# Replacements in an antibody Fv against a GCN5-related N-acetyltransferase

Target, a GCN5-related N-acetyltransferase from Flavobacteriales: MEIRIELQENDQQKEFFLYDGDKKIGELTFSVKDGYMIINHTGVNVEYRGQGLAEKLVLKGIDYAKENNLKIRPYCSYVSNYMMKHPEYQDIL

Starting Fv: VH: QVQLVQSGAEVKKPGSSVKVSCKASGGSINDDAINWVRQAPGQGLEWMGGIIAIYDTINYAQKFQGRVTITADKSTSTAYMELSSLRSEDTAVYYCARKADYDGDGDELLAVWGQGTTVTVSS VL: QSVLTQPPSASGTPGQRVTISCSGSSSNGGIPFINWYQQLPGTAPKLLIYDNDDRRSGVPDRFSGSKSGTSASLAISGLQSEDEADYYCAADDFVILGPVFGGGIKLTVL

This is the structural model for those sequences.
């Protein structure tokens, strides 16, 4: 298993794609508006769940927000739940 | 595409409880928060609480803490709101609502609403 | 805790432009994103405008939103009789997205 995360952009949305080699196995979808990183979707393919891979996507998103001086709006349930259980990140909400 | 269908109207006596159901049709409730909002006659909208069924994560508005219980049955894609110790001021229409399925068009907010359940509390 | 304040009513005549207001009152100087809901009598609320100024698909372009500082506005141009409804501004607090609603404003089309 060779895990990597790549940023992909278009005019209106950005995605972090999670790969196992050449196979796309997940994504975190977001946009940037008014100083916020608005995270709309986080997903990992069913066969890859239970391995902490969705957390890798969220941590990549948190790093992106910090690097770009953004706060996070967690519009998806995974990130919302993650932030509730990890109070160390609440200062970037 | 996804619709929320709520249980029918109820007439209740003071001091009793009511349990309103909210079933997702054409999709699942598992991945998103289901929120409960009520509206008394001639009044505004009031958030009561919500649940993220897949994580069993529940939050209640302070006003309803101790009287409201929100649950979900993932196998039937149905959320429930139970309000106990009913009073006449609990007479209202009760709505469930969620975000639309993601497709990039306003889907991050409460875009999908159930039809509402009228609960009347009278002697 | 955030409080959203709306006047109780507004009115306009067919064909004209009406502006419906919402103001934030909180210890942190308001909420950065305001959403607008329309509620026709006897129906569930309908999301019109999200994130201050983004119009939901299927909403006529005569509806527009804006926000400046602690104030937000919903503008309706070319007013029609079917626009007679209650209008709510709302904002989210981001832990199980529990919205705070304004008190609502009844729009009458004369």
């Amino acid at each position: 298993m060779e895990i990597r995360i790549e940023l992909q952009e278009n005019d209106q949305q950005k995605e972090f794609f999670l790969y196992d080699g050449d196979k796309k196995i997940g994504e975190l979808t977001f946009s940037v508006k008014d100083g916020y990183m608005i995270i709309n979707h986080t997903g990992v393919n069913v066969e890859y769940r239970g391995q902490g891979l969705a957390e890798k996507l969220v941590l990549k998103g948190i790093d992106y927000a910090k690097e770009n001086n953004l706060k996070i709006r967690p519009y998806c349930s995974y990130v919302s739940n993650y932030m509730m259980k990890h109070p160390e990140y609440q200062d970037i909400l | 595409q996804v619709q929320l269908v709520q249980s029918g109207a109820e007439v209740k006596k003071p001091g009793s409880s009511v349990k309103v159901s909210c079933k997702a049709s054409g999709g699942s409730i598992n991945d998103d928060a289901i929120n409960w909002v009520r509206q008394a006659p001639g009044q505004g909208l009031e958030w009561m609480g919500g649940i993220i069924a897949i994580y069993d994560t529940i939050n209640y508005a302070q006003k309803f803490q101790g009287r409201v219980t929100i649950t979900a049955d993932k196998s039937t894609s149905t959320a429930y709101m139970e309000l106990s110790s009913l009073r006449s001021e609990d007479t209202a229409v009760y709505y469930c609502a969620r975000k639309a399925d993601y497709d990039g068009d306003g889907d991050e907010l409460l875009a999908v609403w159930g039809q509402g359940t009228t609960v009347t509390v009278s002697s | 805790q955030s409080v959203l304040t709306q006047p109780p009513s507004a009115s306009g005549t067919p064909g004209q432009r009406v502006t419906i207001s919402c103001s934030g009152s909180s210890s942190n100087g308001g909420i950065p994103f305001i959403n607008w809901y329309q509620q026709l009598p006897g129906t569930a609320p309908k999301l019109l405008i999200y994130d201050n100024d983004d119009r939901r698909s299927g909403v006529p372009d005569r509806f527009s939103g804006s926000k400046s500082g602690t104030s937000a506005s919903l503008a309706i141009s070319g007013l029609q009789s079917e626009d007679e409804a209650d209008y709510y501004c709302a904002a989210d607090d981001f832990v199980i997205l529990g919205p705070v609603f304004g008190g609502g404003i009844k729009l009458t089309v004369l």

Numbering is sequential along each chain. Binder residues are marked VH or VL, and unmarked residues belong to the target. The site spans a helix bearing S77, Y78 and N81, a loop at Y75, and strand residues including K33, Y36, I38 and R73. VH covers the helix, VL covers much of the strand surface, and both reach Y75.

All structures and binding effects come from computation, not measurement. Each variant is built on and compared with the incumbent, the best design so far.

## VL F33Y

VL F33, in CDR-L1, rests against K33, D34, Y36, I38 and R73. According to the prediction, tyrosine here makes the binder worse at holding the target. No reliable pose emerges, but the added hydroxyl may be hard to accommodate.

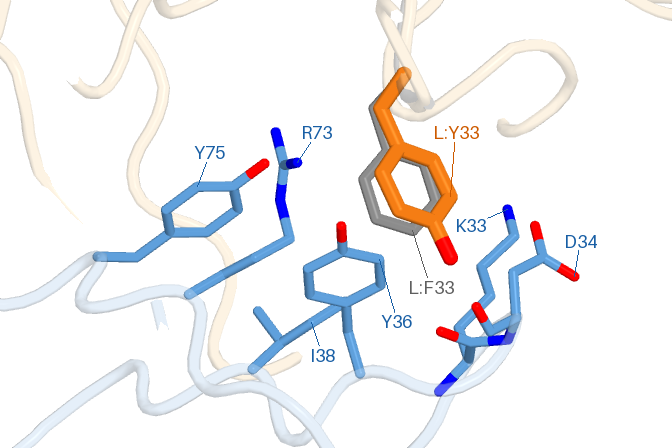
VL F33Y beside K33, D34, Y36, I38, R73 and Y75, with the old side chain gray, the new one orange and target residues blue. These views use one predicted model apiece and draw its polar contacts as dashes; some don't hold up in repeat predictions, and the text doesn't count them.

## VL F33W

Tryptophan replaces the same phenylalanine on the patch around Y36. For this variant, binding probably deteriorates. Its placement is uncertain, so crowding by the larger ring is only a possibility.

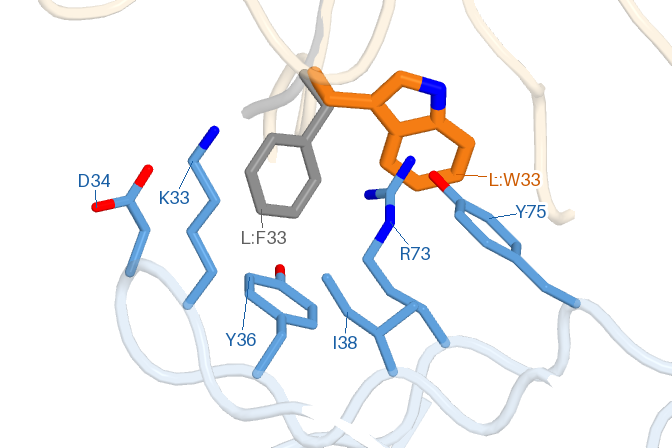
VL F33W with K33, D34, Y36, I38, R73 and Y75.

## VL F94D

VL F94, in CDR-L3, lies on R73, P74 and Y75. In silico, the aspartate variant's affinity declines relative to the incumbent. No dependable complex is modelled. Any attraction to R73 apparently fails to make up for the lost ring.

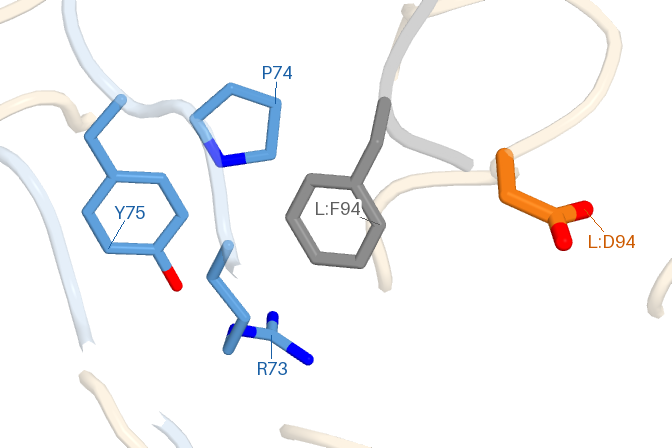
VL F94D with R73, P74 and Y75.

## VL F33T

Small, polar threonine replaces the ring contacting Y36, I38 and their neighbours. The predicted consequence is weakened binding. The pose is unresolved, though threonine may offer too little nonpolar surface.

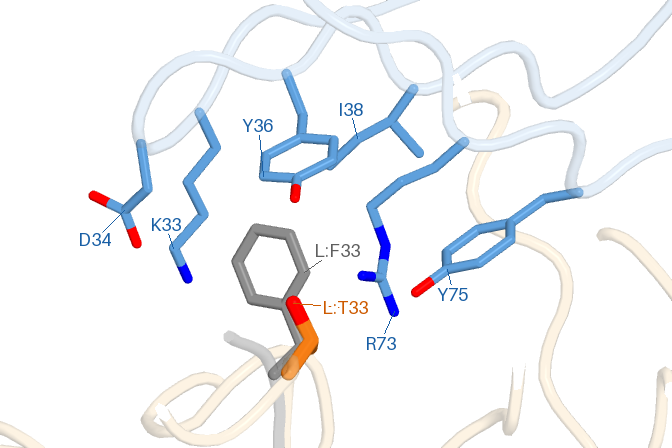
VL F33T with K33, D34, Y36, I38, R73 and Y75.

## VH D32I and VL F33T

The same threonine replacement is paired with isoleucine at VH D32, a CDR-H1 residue that grazes S77. The pair is predicted to hold the target less well. With no reliable pose, the isoleucine's role is unclear, beyond failing to rescue the threonine. The starting design remains the incumbent.

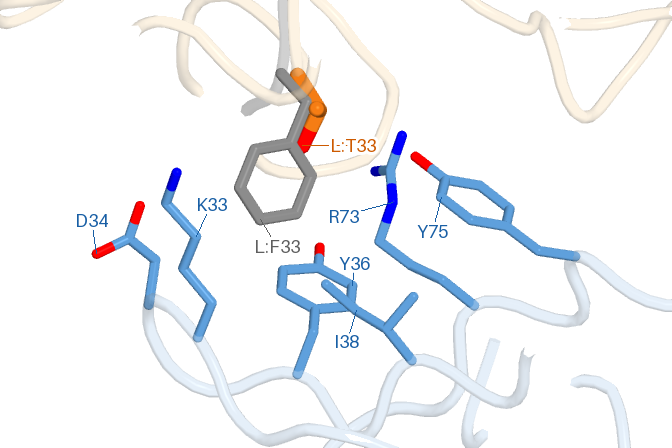
VL F33T in the double variant, with K33, D34, Y36, I38, R73 and Y75.

## VH D32N and VH D107P

VH D32 grazes S77, while VH D107, in CDR-H3, has no lasting target contact. With asparagine and proline in their places, binding probably improves, and both are carried forward.

VH N32 makes no stable contact, whereas VH P107 settles against N40 and Y75. Proline may add packing and stiffen the loop, but the pair also removes two negative charges, and neither replacement is tested alone.

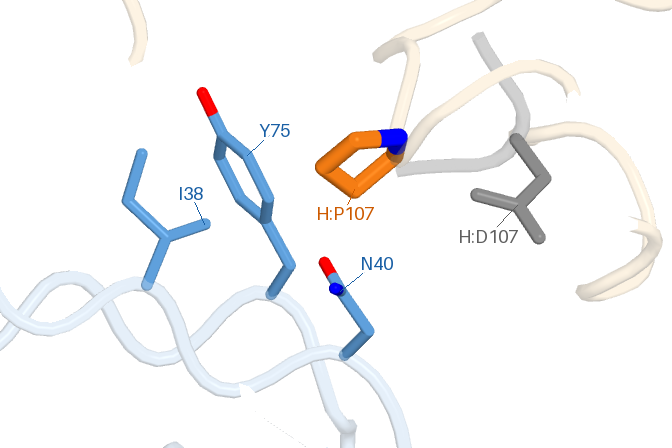
VH D107P with I38, N40 and Y75.

## VL F33L

In the new incumbent, VL F33 contacts K33, D34, Y36 and R73. With leucine, computed affinity improves, and the replacement is kept.

VL L33 sits on Y36 and I38. VL N52 gains a hydrogen bond to D34, while VL P32 loses contact with Y36. Leucine plausibly fits better than an aromatic ring while supplying nonpolar surface that threonine lacks.

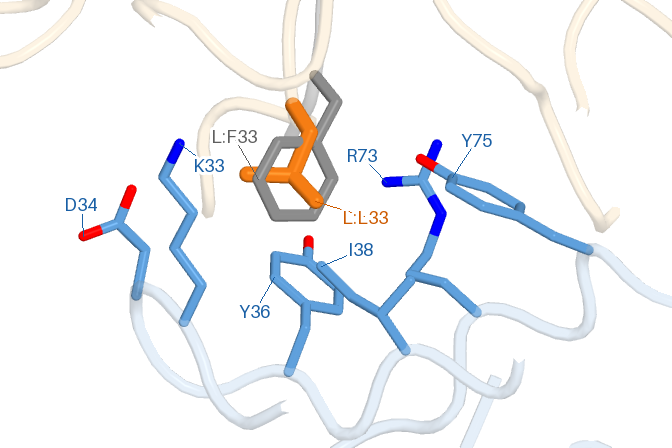
VL F33L with K33, D34, Y36, I38, R73 and Y75.

## VL L33F and VL D53W

VL L33, on Y36 and I38, reverts to phenylalanine, and tryptophan replaces VL D53, a CDR-L2 residue salt-bridged to K33. The expected consequence is weakened binding, so neither is kept.

VL F33 meets Y36 and R73, and VL W53 leans on K33 without pairing its charge. Hydrogen bonds from VL D51 to K33 and VL N52 to D34 disappear. Disruption of this polar network may explain the decline, though the reversion could contribute independently.

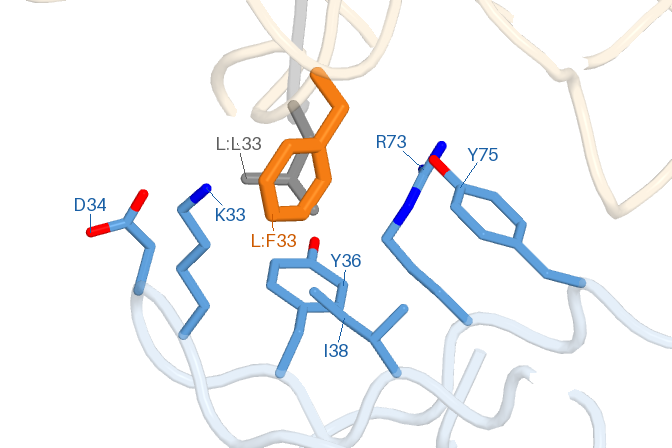
VL L33F with K33, D34, Y36, I38, R73 and Y75.

## VH I52Q and VH Y55S

In CDR-H2, VH I52 contacts S77, and VH Y55 lies along S77, Y78 and N81. According to the prediction, glutamine and serine make the binder far worse at holding the target. No trustworthy pose results. These polar side chains probably give up packing on the helix, in unknown shares.

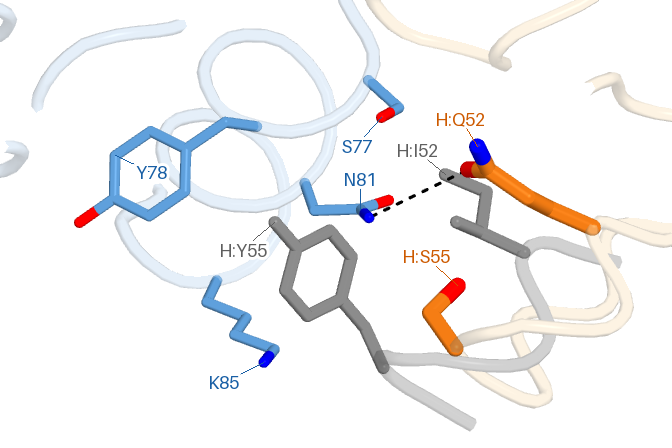
VH I52Q and VH Y55S with S77, Y78, N81 and K85.

## VH I52H

Only VH I52, against S77, changes here. For the histidine variant, binding probably deteriorates sharply. Its geometry is uncertain, but the result suggests that a flat, polar ring substitutes poorly for a branched aliphatic side chain.

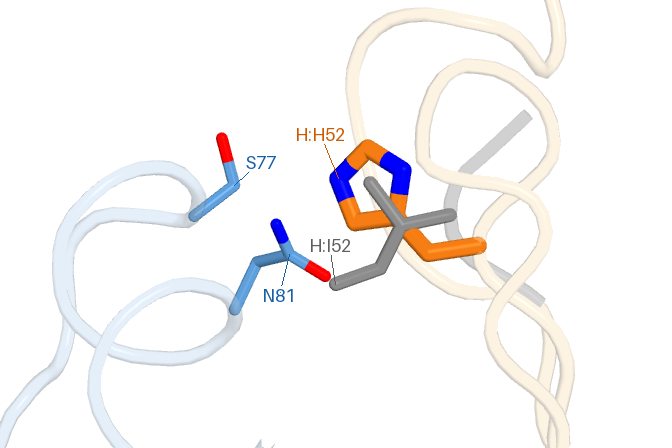
VH I52H with S77 and N81.

## VH E108G

VH E108, in CDR-H3, only brushes Y75 in the incumbent. In silico, the glycine variant's affinity improves greatly, and it becomes the incumbent.

VH G108 also just brushes Y75, so contacts do not explain the gain. Glycine may free the loop's backbone or avoid the cost of partly burying an unpaired charge.

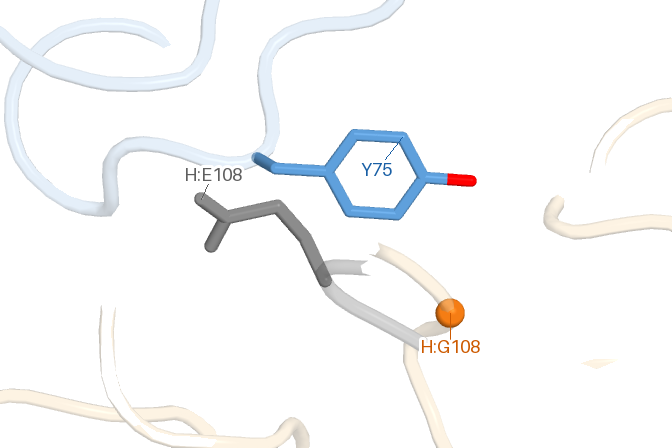
VH E108G with Y75.

## VH A33I and VL V95R

VH A33, in CDR-H1, has no persistent contact, and VL V95, in CDR-L3, rests on L93. The predicted consequence of the two replacements is strengthened binding, and both are retained.

VH I33 lightly touches S77 and S80, and VH I52 extends its packing to S80 and N81. VL R95 keeps the L93 contact and hydrogen-bonds to the backbone of Q90 and L93, despite the nearby positive charge of K71. Either replacement could account for the gain.

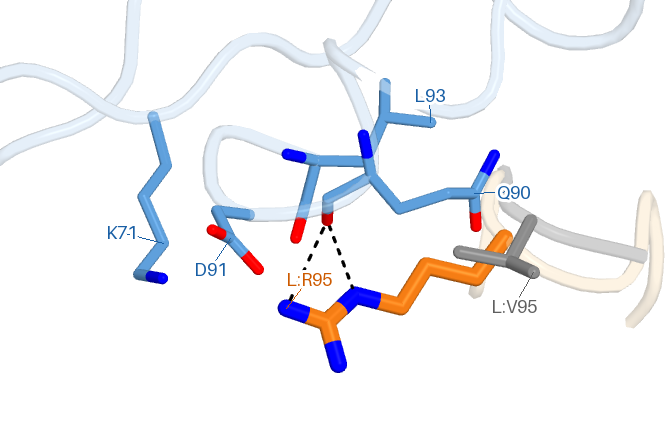
VL V95R with K71, Q90, D91 and L93.

## VL L33D

VL L33 now contacts D34, Y36, I38 and R73. Aspartate is predicted to make the binder much worse at holding the target. No reliable pose is found, but a carboxylate would plausibly sacrifice nonpolar packing and repel D34.

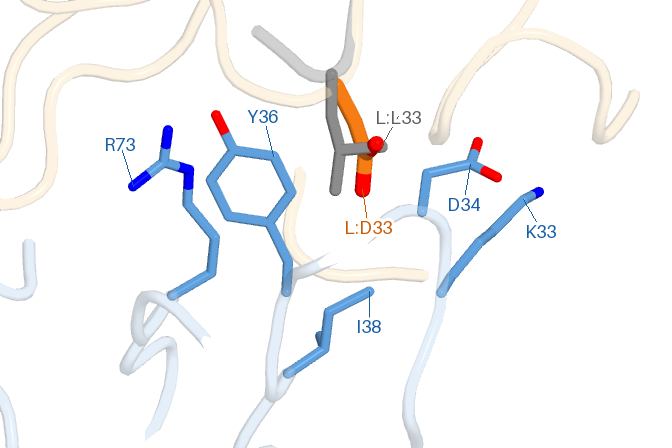
VL L33D with K33, D34, Y36, I38 and R73.

## VH Y55R

Arginine replaces the tyrosine lying along S77, Y78 and N81. Binding probably persists about unchanged, and the incumbent stays.

VH R55 still meets Y78 and N81, suggesting that its long side chain can stand in for the ring. S77 gains a backbone hydrogen bond with VH N30 and packing from VH I33, while VH I52 loses S80 and VH T57 loses M84.

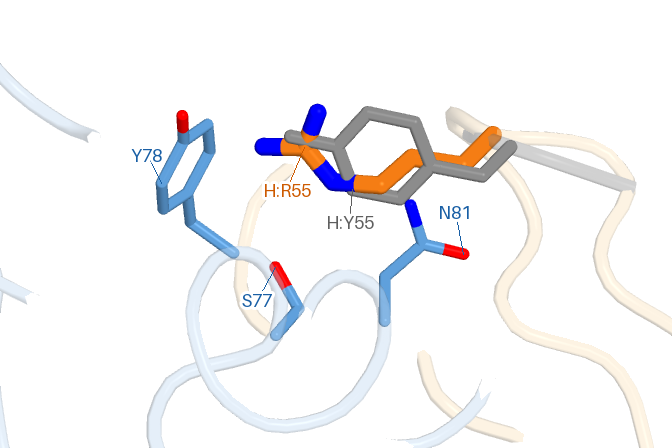
VH Y55R with S77, Y78 and N81.

## VL L33F and VL R95V

Two residues revert: VL L33, on D34, Y36, I38 and R73, and VL R95, bonded to Q90 and L93. Computed affinity is on par with the incumbent, which is retained.

VL F33 trades I38 for K33, and VL V95 only skims M84, Q90 and L93. VH Y102 loses N40, but new contacts may compensate: VH N30 with S77, VL P32 with Y36, and VL L97 with S80. Leucine's advantage may thus depend on context, and the arginine appears dispensable.

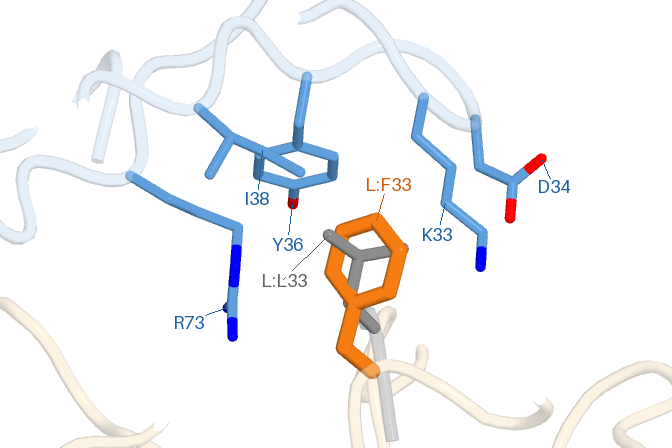
VL L33F with K33, D34, Y36, I38 and R73.

## VH D101G and VH P107N

In CDR-H3, VH D101 has no stable contact, while VH P107 rests on Y75. The modelled consequence of replacing both is weakened binding.

VH G101 grazes N40, Y75 and C76, and VH N107 makes no lasting contact. Y75 also loses packing from VH K99 and VL D92, as does H41 from VH Y102. A looser loop is a plausible cause, attributable to either replacement or both.

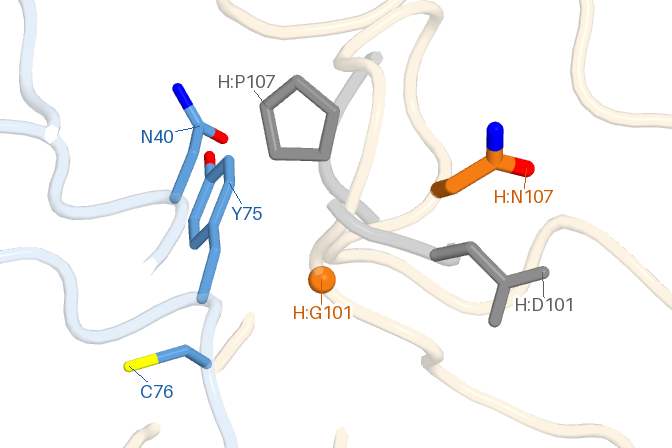
VH D101G and VH P107N with N40, Y75 and C76.

## Final design and target preferences

The best design overall: VH: QVQLVQSGAEVKKPGSSVKVSCKASGGSINDNIINWVRQAPGQGLEWMGGIIAIYDTINYAQKFQGRVTITADKSTSTAYMELSSLRSEDTAVYYCARKADYDGDGPGLLAVWGQGTTVTVSS VL: QSVLTQPPSASGTPGQRVTISCSGSSSNGGIPLINWYQQLPGTAPKLLIYDNDDRRSGVPDRFSGSKSGTSASLAISGLQSEDEADYYCAADDFRILGPVFGGGIKLTVL

It carries VH D32N, VH A33I, VH D107P, VH E108G, VL F33L and VL V95R. It is predicted to bind far better than the start, with a confidently modelled interface.

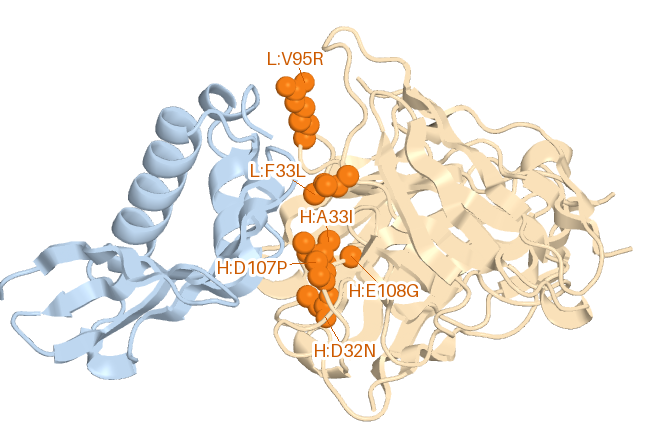
The final complex, with the target pale blue, the binder pale orange and side chains that differ from the start as orange spheres.

On the strand side, the predictions favor a nonpolar residue at VL 33 against Y36 and I38: leucine, or in some contexts phenylalanine. They favor keeping the VL F94 ring on R73, P74 and Y75. VL D53 and VL D54 pair with K33, although neither is tested alone. On the helix, they favor aliphatic VH I52 and a large side chain, tyrosine or arginine, at VH 55. Near Y75, glycine at VH 108 gives the clearest predicted gain, while proline at VH 107 has support only from paired replacements.

The predictions disfavor tyrosine, tryptophan, threonine and especially aspartate at VL 33, aspartate at VL 94, and polar side chains at VH 52.